The target was the GspB C-terminal domain-containing protein of a Pseudomonadota type II secretion system: MRFSDLPVEVQVEIPKLQITVHAYSPVPKERLVGINDLLLREGGSVSPDLKLEQITPDGMVMTYKGYRFRRGVR

The starting binder was a nanobody of 123 residues, numbered sequentially along the chain: QVQLVESGGGLAQAGGSLRLSCAASGRTSSIDLIAWFRQPPGKEREFVAAGYWDSSVTYYADSVKGRFTISRDNAKNTVYLQMNSLKPEDTAVYYCAAQPKNRLIFSRSDDYWGQGTQVTVSS

Predicted structure:
């Protein structure tokens, strides 16, 4: 499910995410995403309810309050 | 613990170059990732570049790719940021930060941070 497919009331709860770097690698430990003022590996949390589950070649998979969604790198 | 000291900031003209240094001391063997962040005037801190202590893997924000280069001198426990083709938009306080091994998040509260060095780029 894409971010835009989430219920509107869920979309408004998720803070604006500025992607500062998106680095995919076949080697999992080399994957890295910068979100706002954070750098995260797979499994890291942006906030208590928002988690970076997976870094993909074209974006990432996140979870928020039980909703699992994809977003791109903008 | 780990202490980080930045140096090399100053005034540059647009198109010019500066090299920042981040000297690490203390338990430096525990360091995994060293990163540069910057805080422009009146704006939130933003990621600039990062590199591993013991590999050649590096990362760059899109706004600095091709202009900035991170490197290291492990004998001196020092990481460098070579900044070329400087723009007024690069004006900021630059911070280095160190993340210990086995961390999933690099954040202000959980990792080691230097005091910052001012870079000012005039047009």
């Amino acid at each position: 499910m894409r971010f835009s497919d989430l219920p509107v009331e869920v979309q408004v709860e998720i803070p604006k995410l500025q992607i500062t770097v998106h680095a995919y690698s076949p080697v999992p430990k080399e994957r890295l995403v910068g979100i706002n003022d954070l750098l995260l590996r797979e499994g890291g949390s942006v906030s208590p309810d928002l988690k970076l589950e997976q870094i993909t070649p074209d974006g990432m998979v996140m979870t928020y309050k039980g909703y699992r969604f994809r977003r791109g790198v903008r | 613990q780990v202490q980080l000291v930045e140096s090399g900031g100053g005034l540059a003209q647009a198109g010019g170059s500066l090299r920042l240094s981040c000297a690490a001391s203390g338990r430096t063997s525990s360091i995994d990732l060293i990163a540069w962040f910057r805080q422009p005037p009146g704006k939130e801190r933003e990621f600039v570049a990062a590199g591993y202590w013991d590999s050649s893997v590096t990362y760059y924000a899109d706004s600095v790719k091709g202009r900035f280069t991170i490197s290291r001198d492990n004998a001196k426990n020092t990481v460098y940021l070579q900044m070329n083709s400087l723009k007024p938009e690069d004006t900021a306080v630059y911070y280095c930060a160190a993340q210990p091994k086995n961390r999933l998040i690099f954040s202000r509260s959980d990792d080691y941070w230097g005091q910052g060095t001012q870079v000012t780029v005039s047009s």

Every structure and outcome here was a computer prediction, not a measurement. The site on the target comprised strand residues T20, V21, A23, L32 and L38 to L40, helical K29 and E30, and loop residues including R41 to S45.

In the binder's CDR1, D32 formed a salt bridge with target R41. In CDR2, Y52 hydrogen-bonded to target R41 and the K29 backbone, V57 rested on target E30, and Y59 covered target A23, E30 and L32 while bonding to the E30 backbone. In CDR3, L104 and F106 made backbone-to-backbone hydrogen bonds with target R41 and L39, respectively. Framework residues F37 and F47 also lay against target L39. Each candidate was built from the parent sequence, the best design up to that point.

A35Y with I105L yielded a binder predicted to grip the target less firmly than the parent sequence. The larger Y35 pressed on target L39, but L105 only grazed target G43 and G44, whereas isoleucine had sat against G44 and S45. The pose shifted, and binder residues 52, 103 and 104 lost their hydrogen bonds to target R41, which probably outweighed the new packing.

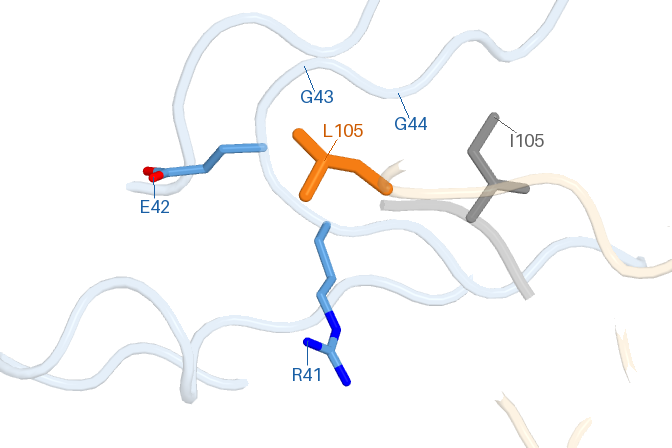
I105L near target R41 to G44, with the old binder laid onto the new pose, the old side chain gray, the new one orange and target residues blue. Dashes in these pictures mark polar contacts in a single prediction; the text goes by what most predictions agree on, which may be fewer bonds.

Benchmarked against the parent sequence, the candidate with D32G, A50R, Y59L and S107Q ranked far lower for predicted binding. No reliable pose emerged. Glycine could not supply the salt bridge to target R41, and A50R put a charge near hydrophobic target L39, but neither could be singled out among four substitutions.

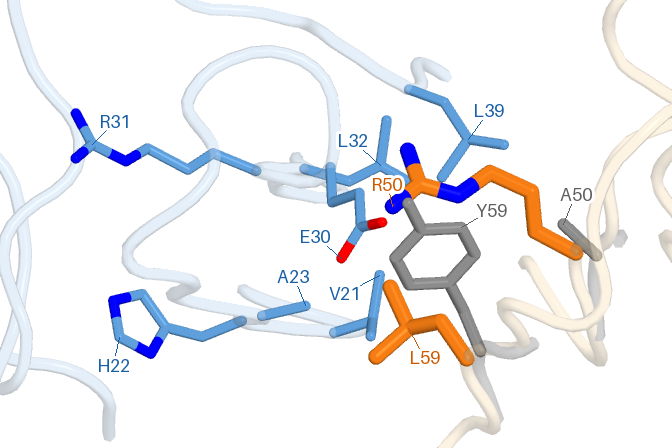
Y59L and A50R laid onto the earlier design's pose, near target A23, E30, L32 and L39.

On this prediction, Y59N with Q99D would make binding weaker. The small, polar N59 merely brushed target V21, A23 and L32 and lacked the tyrosine's bond to the E30 backbone. D99 remained marginal to target R41 despite its complementary charge, and binder Y52 lost its hold on that arginine.

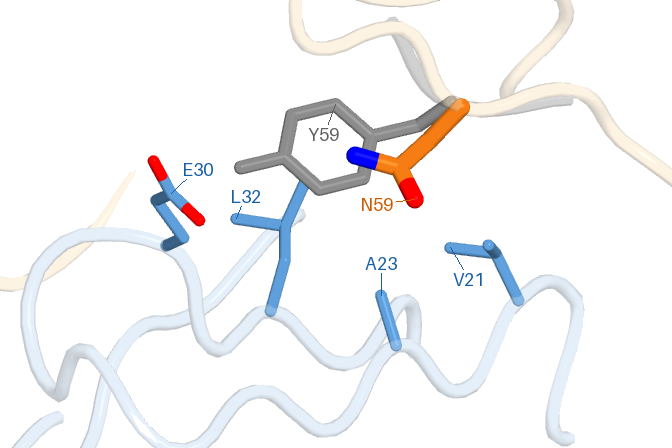
Y59N beside target V21, A23, E30 and L32.

In the candidate carrying V57D and S107T, the modelled bond with the target was much weaker than in the parent sequence. Its placement was uncertain, so new contacts could not be read. Valine had leaned on target E30, and an aspartate there plausibly brought charge repulsion.

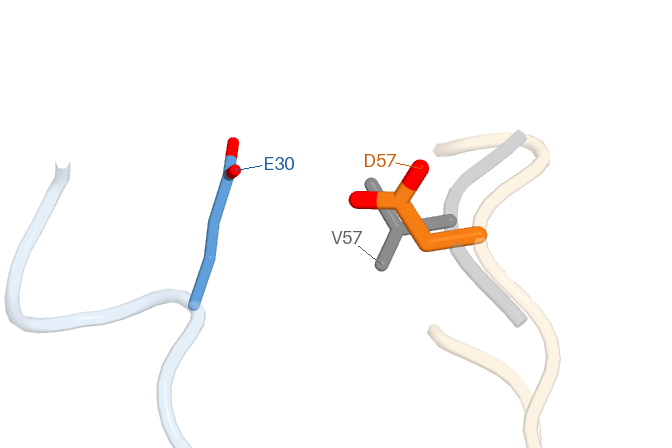
V57D beside target E30.

The substitutions D32W, V57R, Y59M and F106M made the binder's predicted hold much looser, and no dependable pose was found. Arginine at 57 might have complemented target E30, but the set also removed the acid facing target R41 and the rings resting on target L32 and L39.

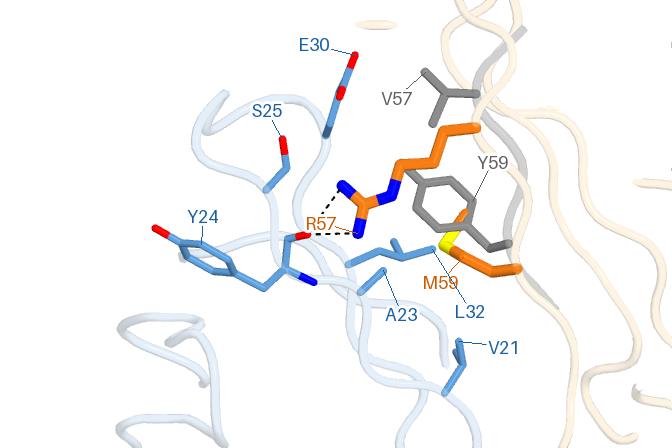
Y59M and V57R near target V21, A23, E30 and L32.

Combining D32L, L33V, I105F and F106L yielded a binder expected to grip far less firmly. It too could not be placed with confidence. Leucine could not replace the aspartate's salt bridge to target R41, though the changes facing target L39, G44 and S45 may also have mattered.

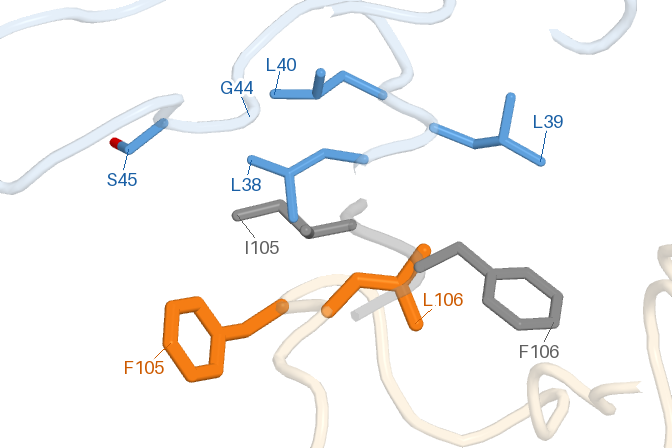
I105F and F106L laid onto the earlier design's pose, near target L38 to L40, G44 and S45.

Against the parent sequence, the candidate with L33M, Y52L, F106L and S109D ranked higher for predicted binding, and it became the new parent. M33 reached target L32, where leucine had only skimmed target L39 and R41. L106 preserved both the backbone bond and the packing with target L39, so an aromatic ring was unnecessary there. L52 gave up the tyrosine's hydrogen bonds, and D109 made no lasting contact. Better hydrophobic fit may have compensated, although no single substitution could be credited.

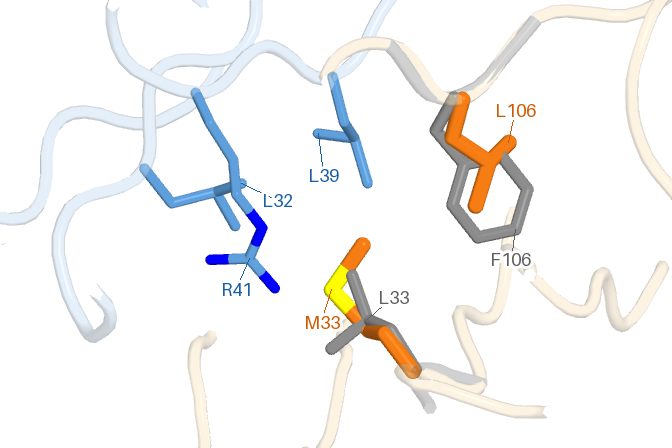
F106L and L33M with target L32, L39 and R41.

Y59F with L104Y would, by this prediction, make binding much weaker. F59 still covered target A23, E30 and L32, but without a hydroxyl it made no bond to the E30 backbone. Y104 stayed on target G43 and G44 yet lost the backbone bond to R41, and binder L106 came away from target L39. Polar anchors had thus gone in both loops.

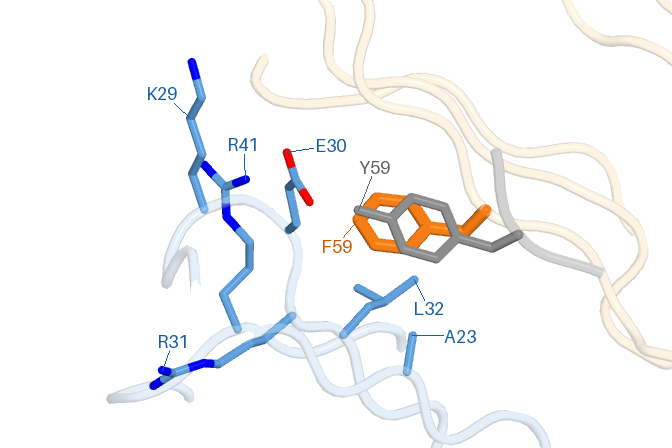
Y59F near target A23, E30, R31 and L32.

With D32W and Y59M, the computed bond was much weaker than in the parent sequence, and the pose was unresolved. Both new side chains were hydrophobic, and neither could reproduce the old polar links to target R41 and the E30 backbone.

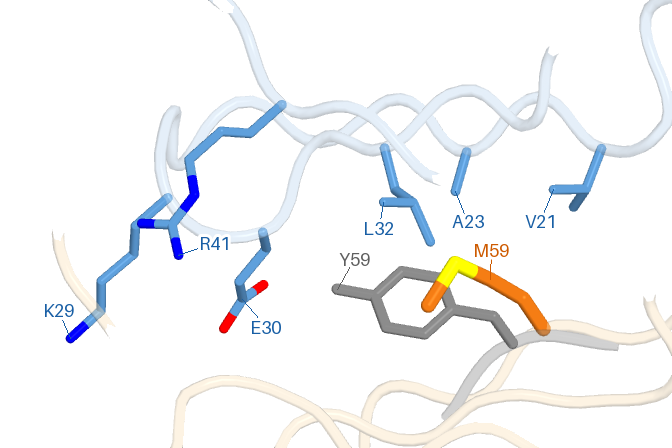
Y59M near target V21, A23, E30 and L32.

The pair N102G and D111G tightened the predicted hold and was carried forward. Neither CDR3 position touched the target steadily before or after, but binder Q99 gained a hydrogen bond to target R41. Glycine permits unusual backbone angles and may have let the loop settle differently; direct contacts offered no explanation.

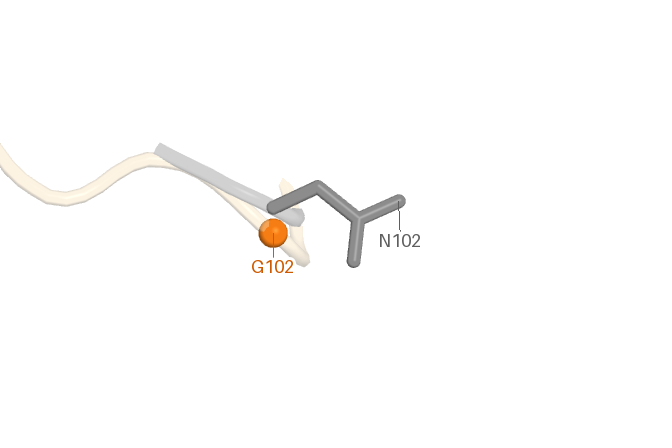
N102G, with no target residue close enough to be drawn.

V57I with S107Y yielded a binder modelled to grip much less firmly than this parent sequence. I57 met target E30 as valine had, while Y107 lost the serine's faint contact with target L38. Binder I105 gained contact with target L40, but Q99 lost its bond to target R41 and L104 stopped leaning on it. The added bulk may have disturbed CDR3.

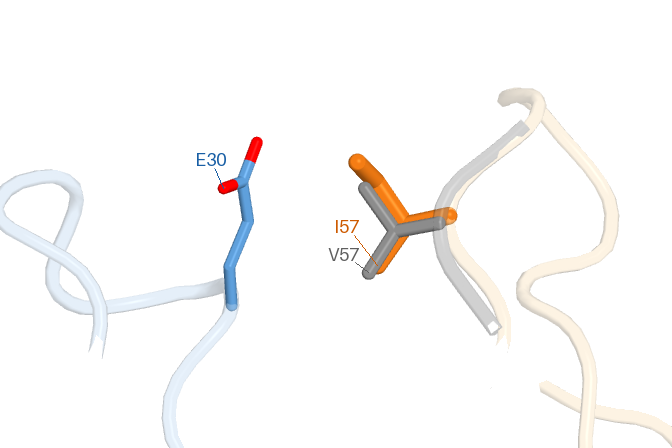
V57I beside target E30.

Compared with the parent sequence, the candidate with Q99L and I105V ranked higher for predicted binding and replaced it. L99 surrendered the hydrogen bond to target R41. However, V105 nestled against target L38, L40 and G44, where isoleucine had lain on G44 and S45. The shorter branched side chain seemed to suit those leucines, though it was not tested alone.

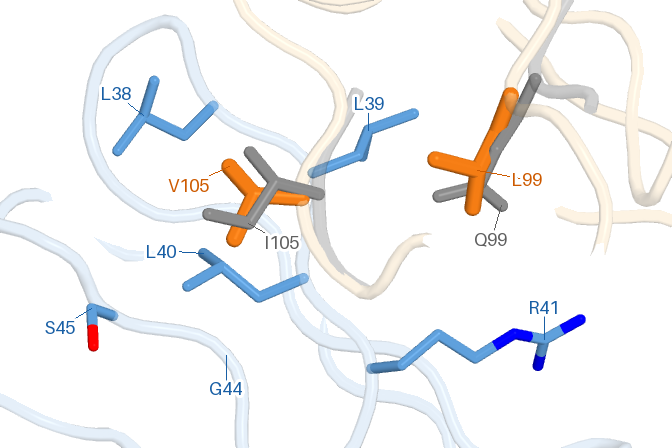
I105V and Q99L near target L38 to R41, G44 and S45.

L104V with L106R was predicted to make binding much weaker. V104 kept only target G44, and R106 just skirted target L38 and V46. The backbone bonds to target R41 and L39 disappeared, and binder V105 left target L38 and L40. A charged side chain was probably a poor partner for target L39. Backbone bonds, evidently, could depend on the side chains that positioned them.

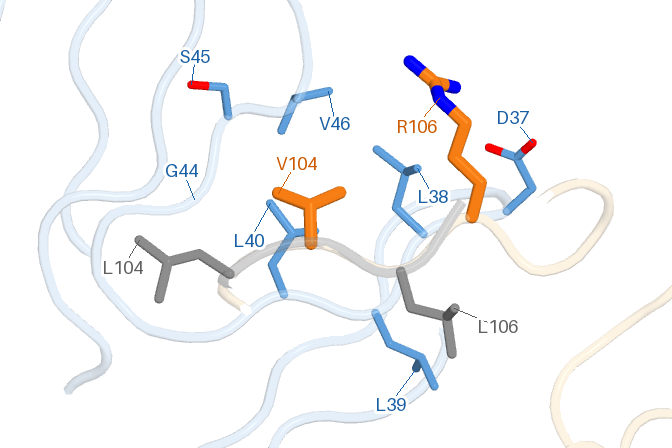
L104V and L106R near target L38 to L40, G44 and V46.

In the candidate with D32E, L52G, L104K and V105I, the modelled bond was weaker than in the parent sequence. E32 retained the salt bridge and K104 the backbone bond, both with target R41. The losses were in packing: G52 gave up the contact leucine had by then made with target E30, K104 left target G44, and I105 held only target L38. New contacts from binder Y59 to target E30 and R41 apparently did not compensate.

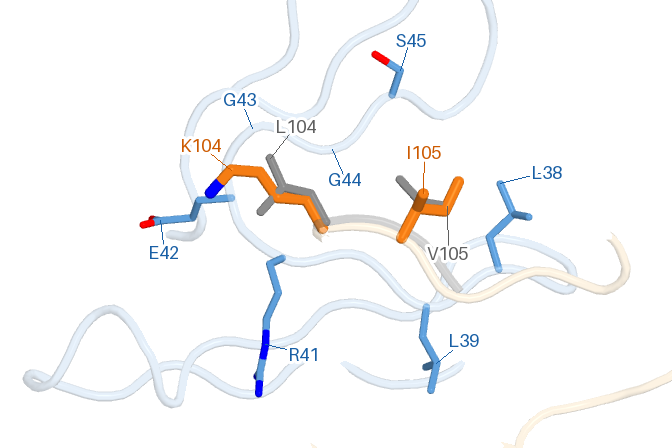
L104K and V105I near target L38, R41, G43 and G44.

The substitutions A35K, L52E, L104Q and S107W left the predicted hold far looser, with no trustworthy pose. Lysine near hydrophobic target L39 and glutamate in place of a leucine touching target E30 were both plausible liabilities, but their effects could not be separated from the others.

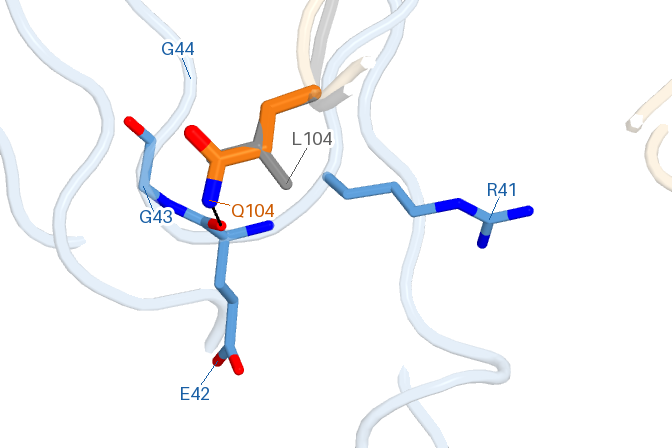
L104Q beside target R41 to G44.

D32N, Y59L, L104Y and V105I together yielded a binder expected to grip far less firmly. Neutral N32 hardly reached target R41, and L59 lay on target V21, A23 and L32 without bonding to E30. Y104 kept its backbone bond to target R41 this time, while I105 moved from target L38 and L40 toward S45. Hydrophobic contact seemed unable to replace the lost polar interactions.

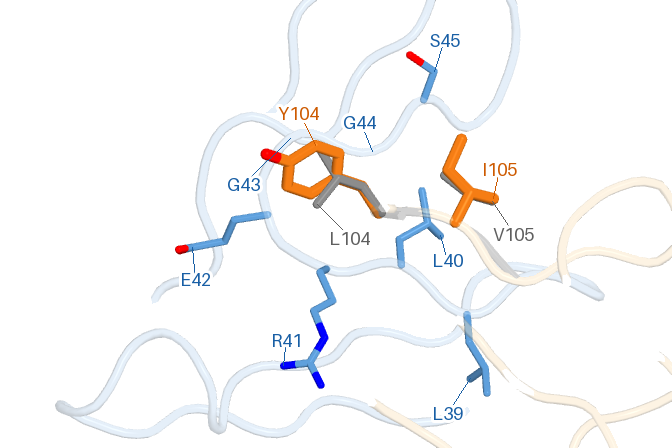
L104Y and V105I near target L39 to S45.

Benchmarked against the parent sequence, the candidate with V57D and S107W ranked far lower for predicted binding. W107 made fuller contact with target L38 than serine had, but D57 placed its negative charge close to target E30. This supported the repulsion suspected earlier, although both V57D candidates also changed position 107.

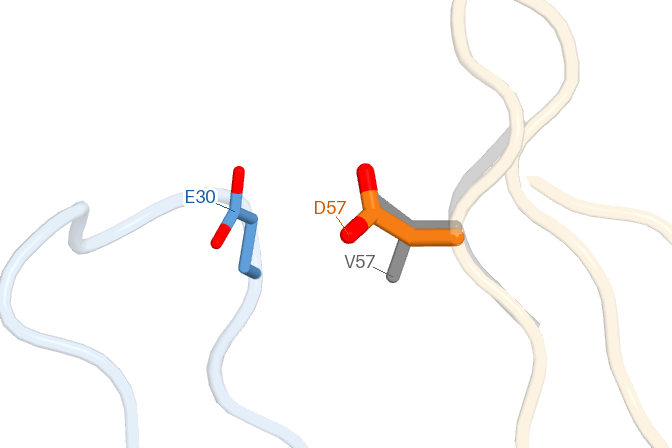
V57D next to target E30.

On this prediction, Y59W with L106P would make binding much weaker. W59 still bonded to the target E30 backbone but traded A23 for contact with E30 and R31. Proline has no backbone NH to donate, and P106 lost the bond to target L39, resting on L38 instead. The pose shifted, and binder L104 lost its links to target R41 and G43.

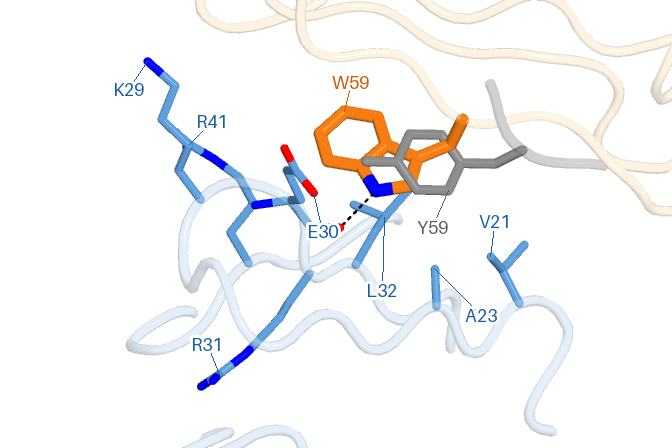
Y59W near target A23, E30, R31 and L32.

The best design overall carried L33M, Y52L, Q99L, N102G, I105V, F106L, S109D and D111G. It had a confidently modelled interface and ranked far above the start for predicted binding: QVQLVESGGGLAQAGGSLRLSCAASGRTSSIDMIAWFRQPPGKEREFVAAGLWDSSVTYYADSVKGRFTISRDNAKNTVYLQMNSLKPEDTAVYYCAALPKGRLVLSRDDGYWGQGTQVTVSS

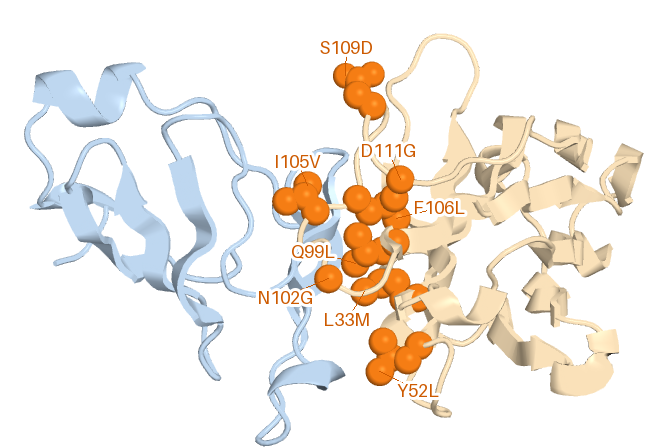
The whole final complex, with the target pale blue, the binder pale orange and the side chains that differ from the start as orange spheres.

The predictions favored a binder that combined a few polar anchors with close hydrophobic packing. Target R41 was best met by an acid at binder position 32, with aspartate preferred in the designs tried. Tyrosine at 59 both covered target A23 and L32 and bonded to the E30 backbone. In CDR3, leucines at 104 and 106 supported backbone bonds to target R41 and L39, with a compact valine between them against target L38 and L40. Around these, the favored design had M33 on target L32, uncharged L52 and V57 on target E30, and the untested framework residues F37 and F47 on target L39.

The predictions argued against removing the acid at 32, replacing Y59 or L104, placing an acid beside target E30, introducing charge near target L39, putting proline at 106 and enlarging S107. Because substitutions always came in groups, these preferences remained inferences from recurring patterns.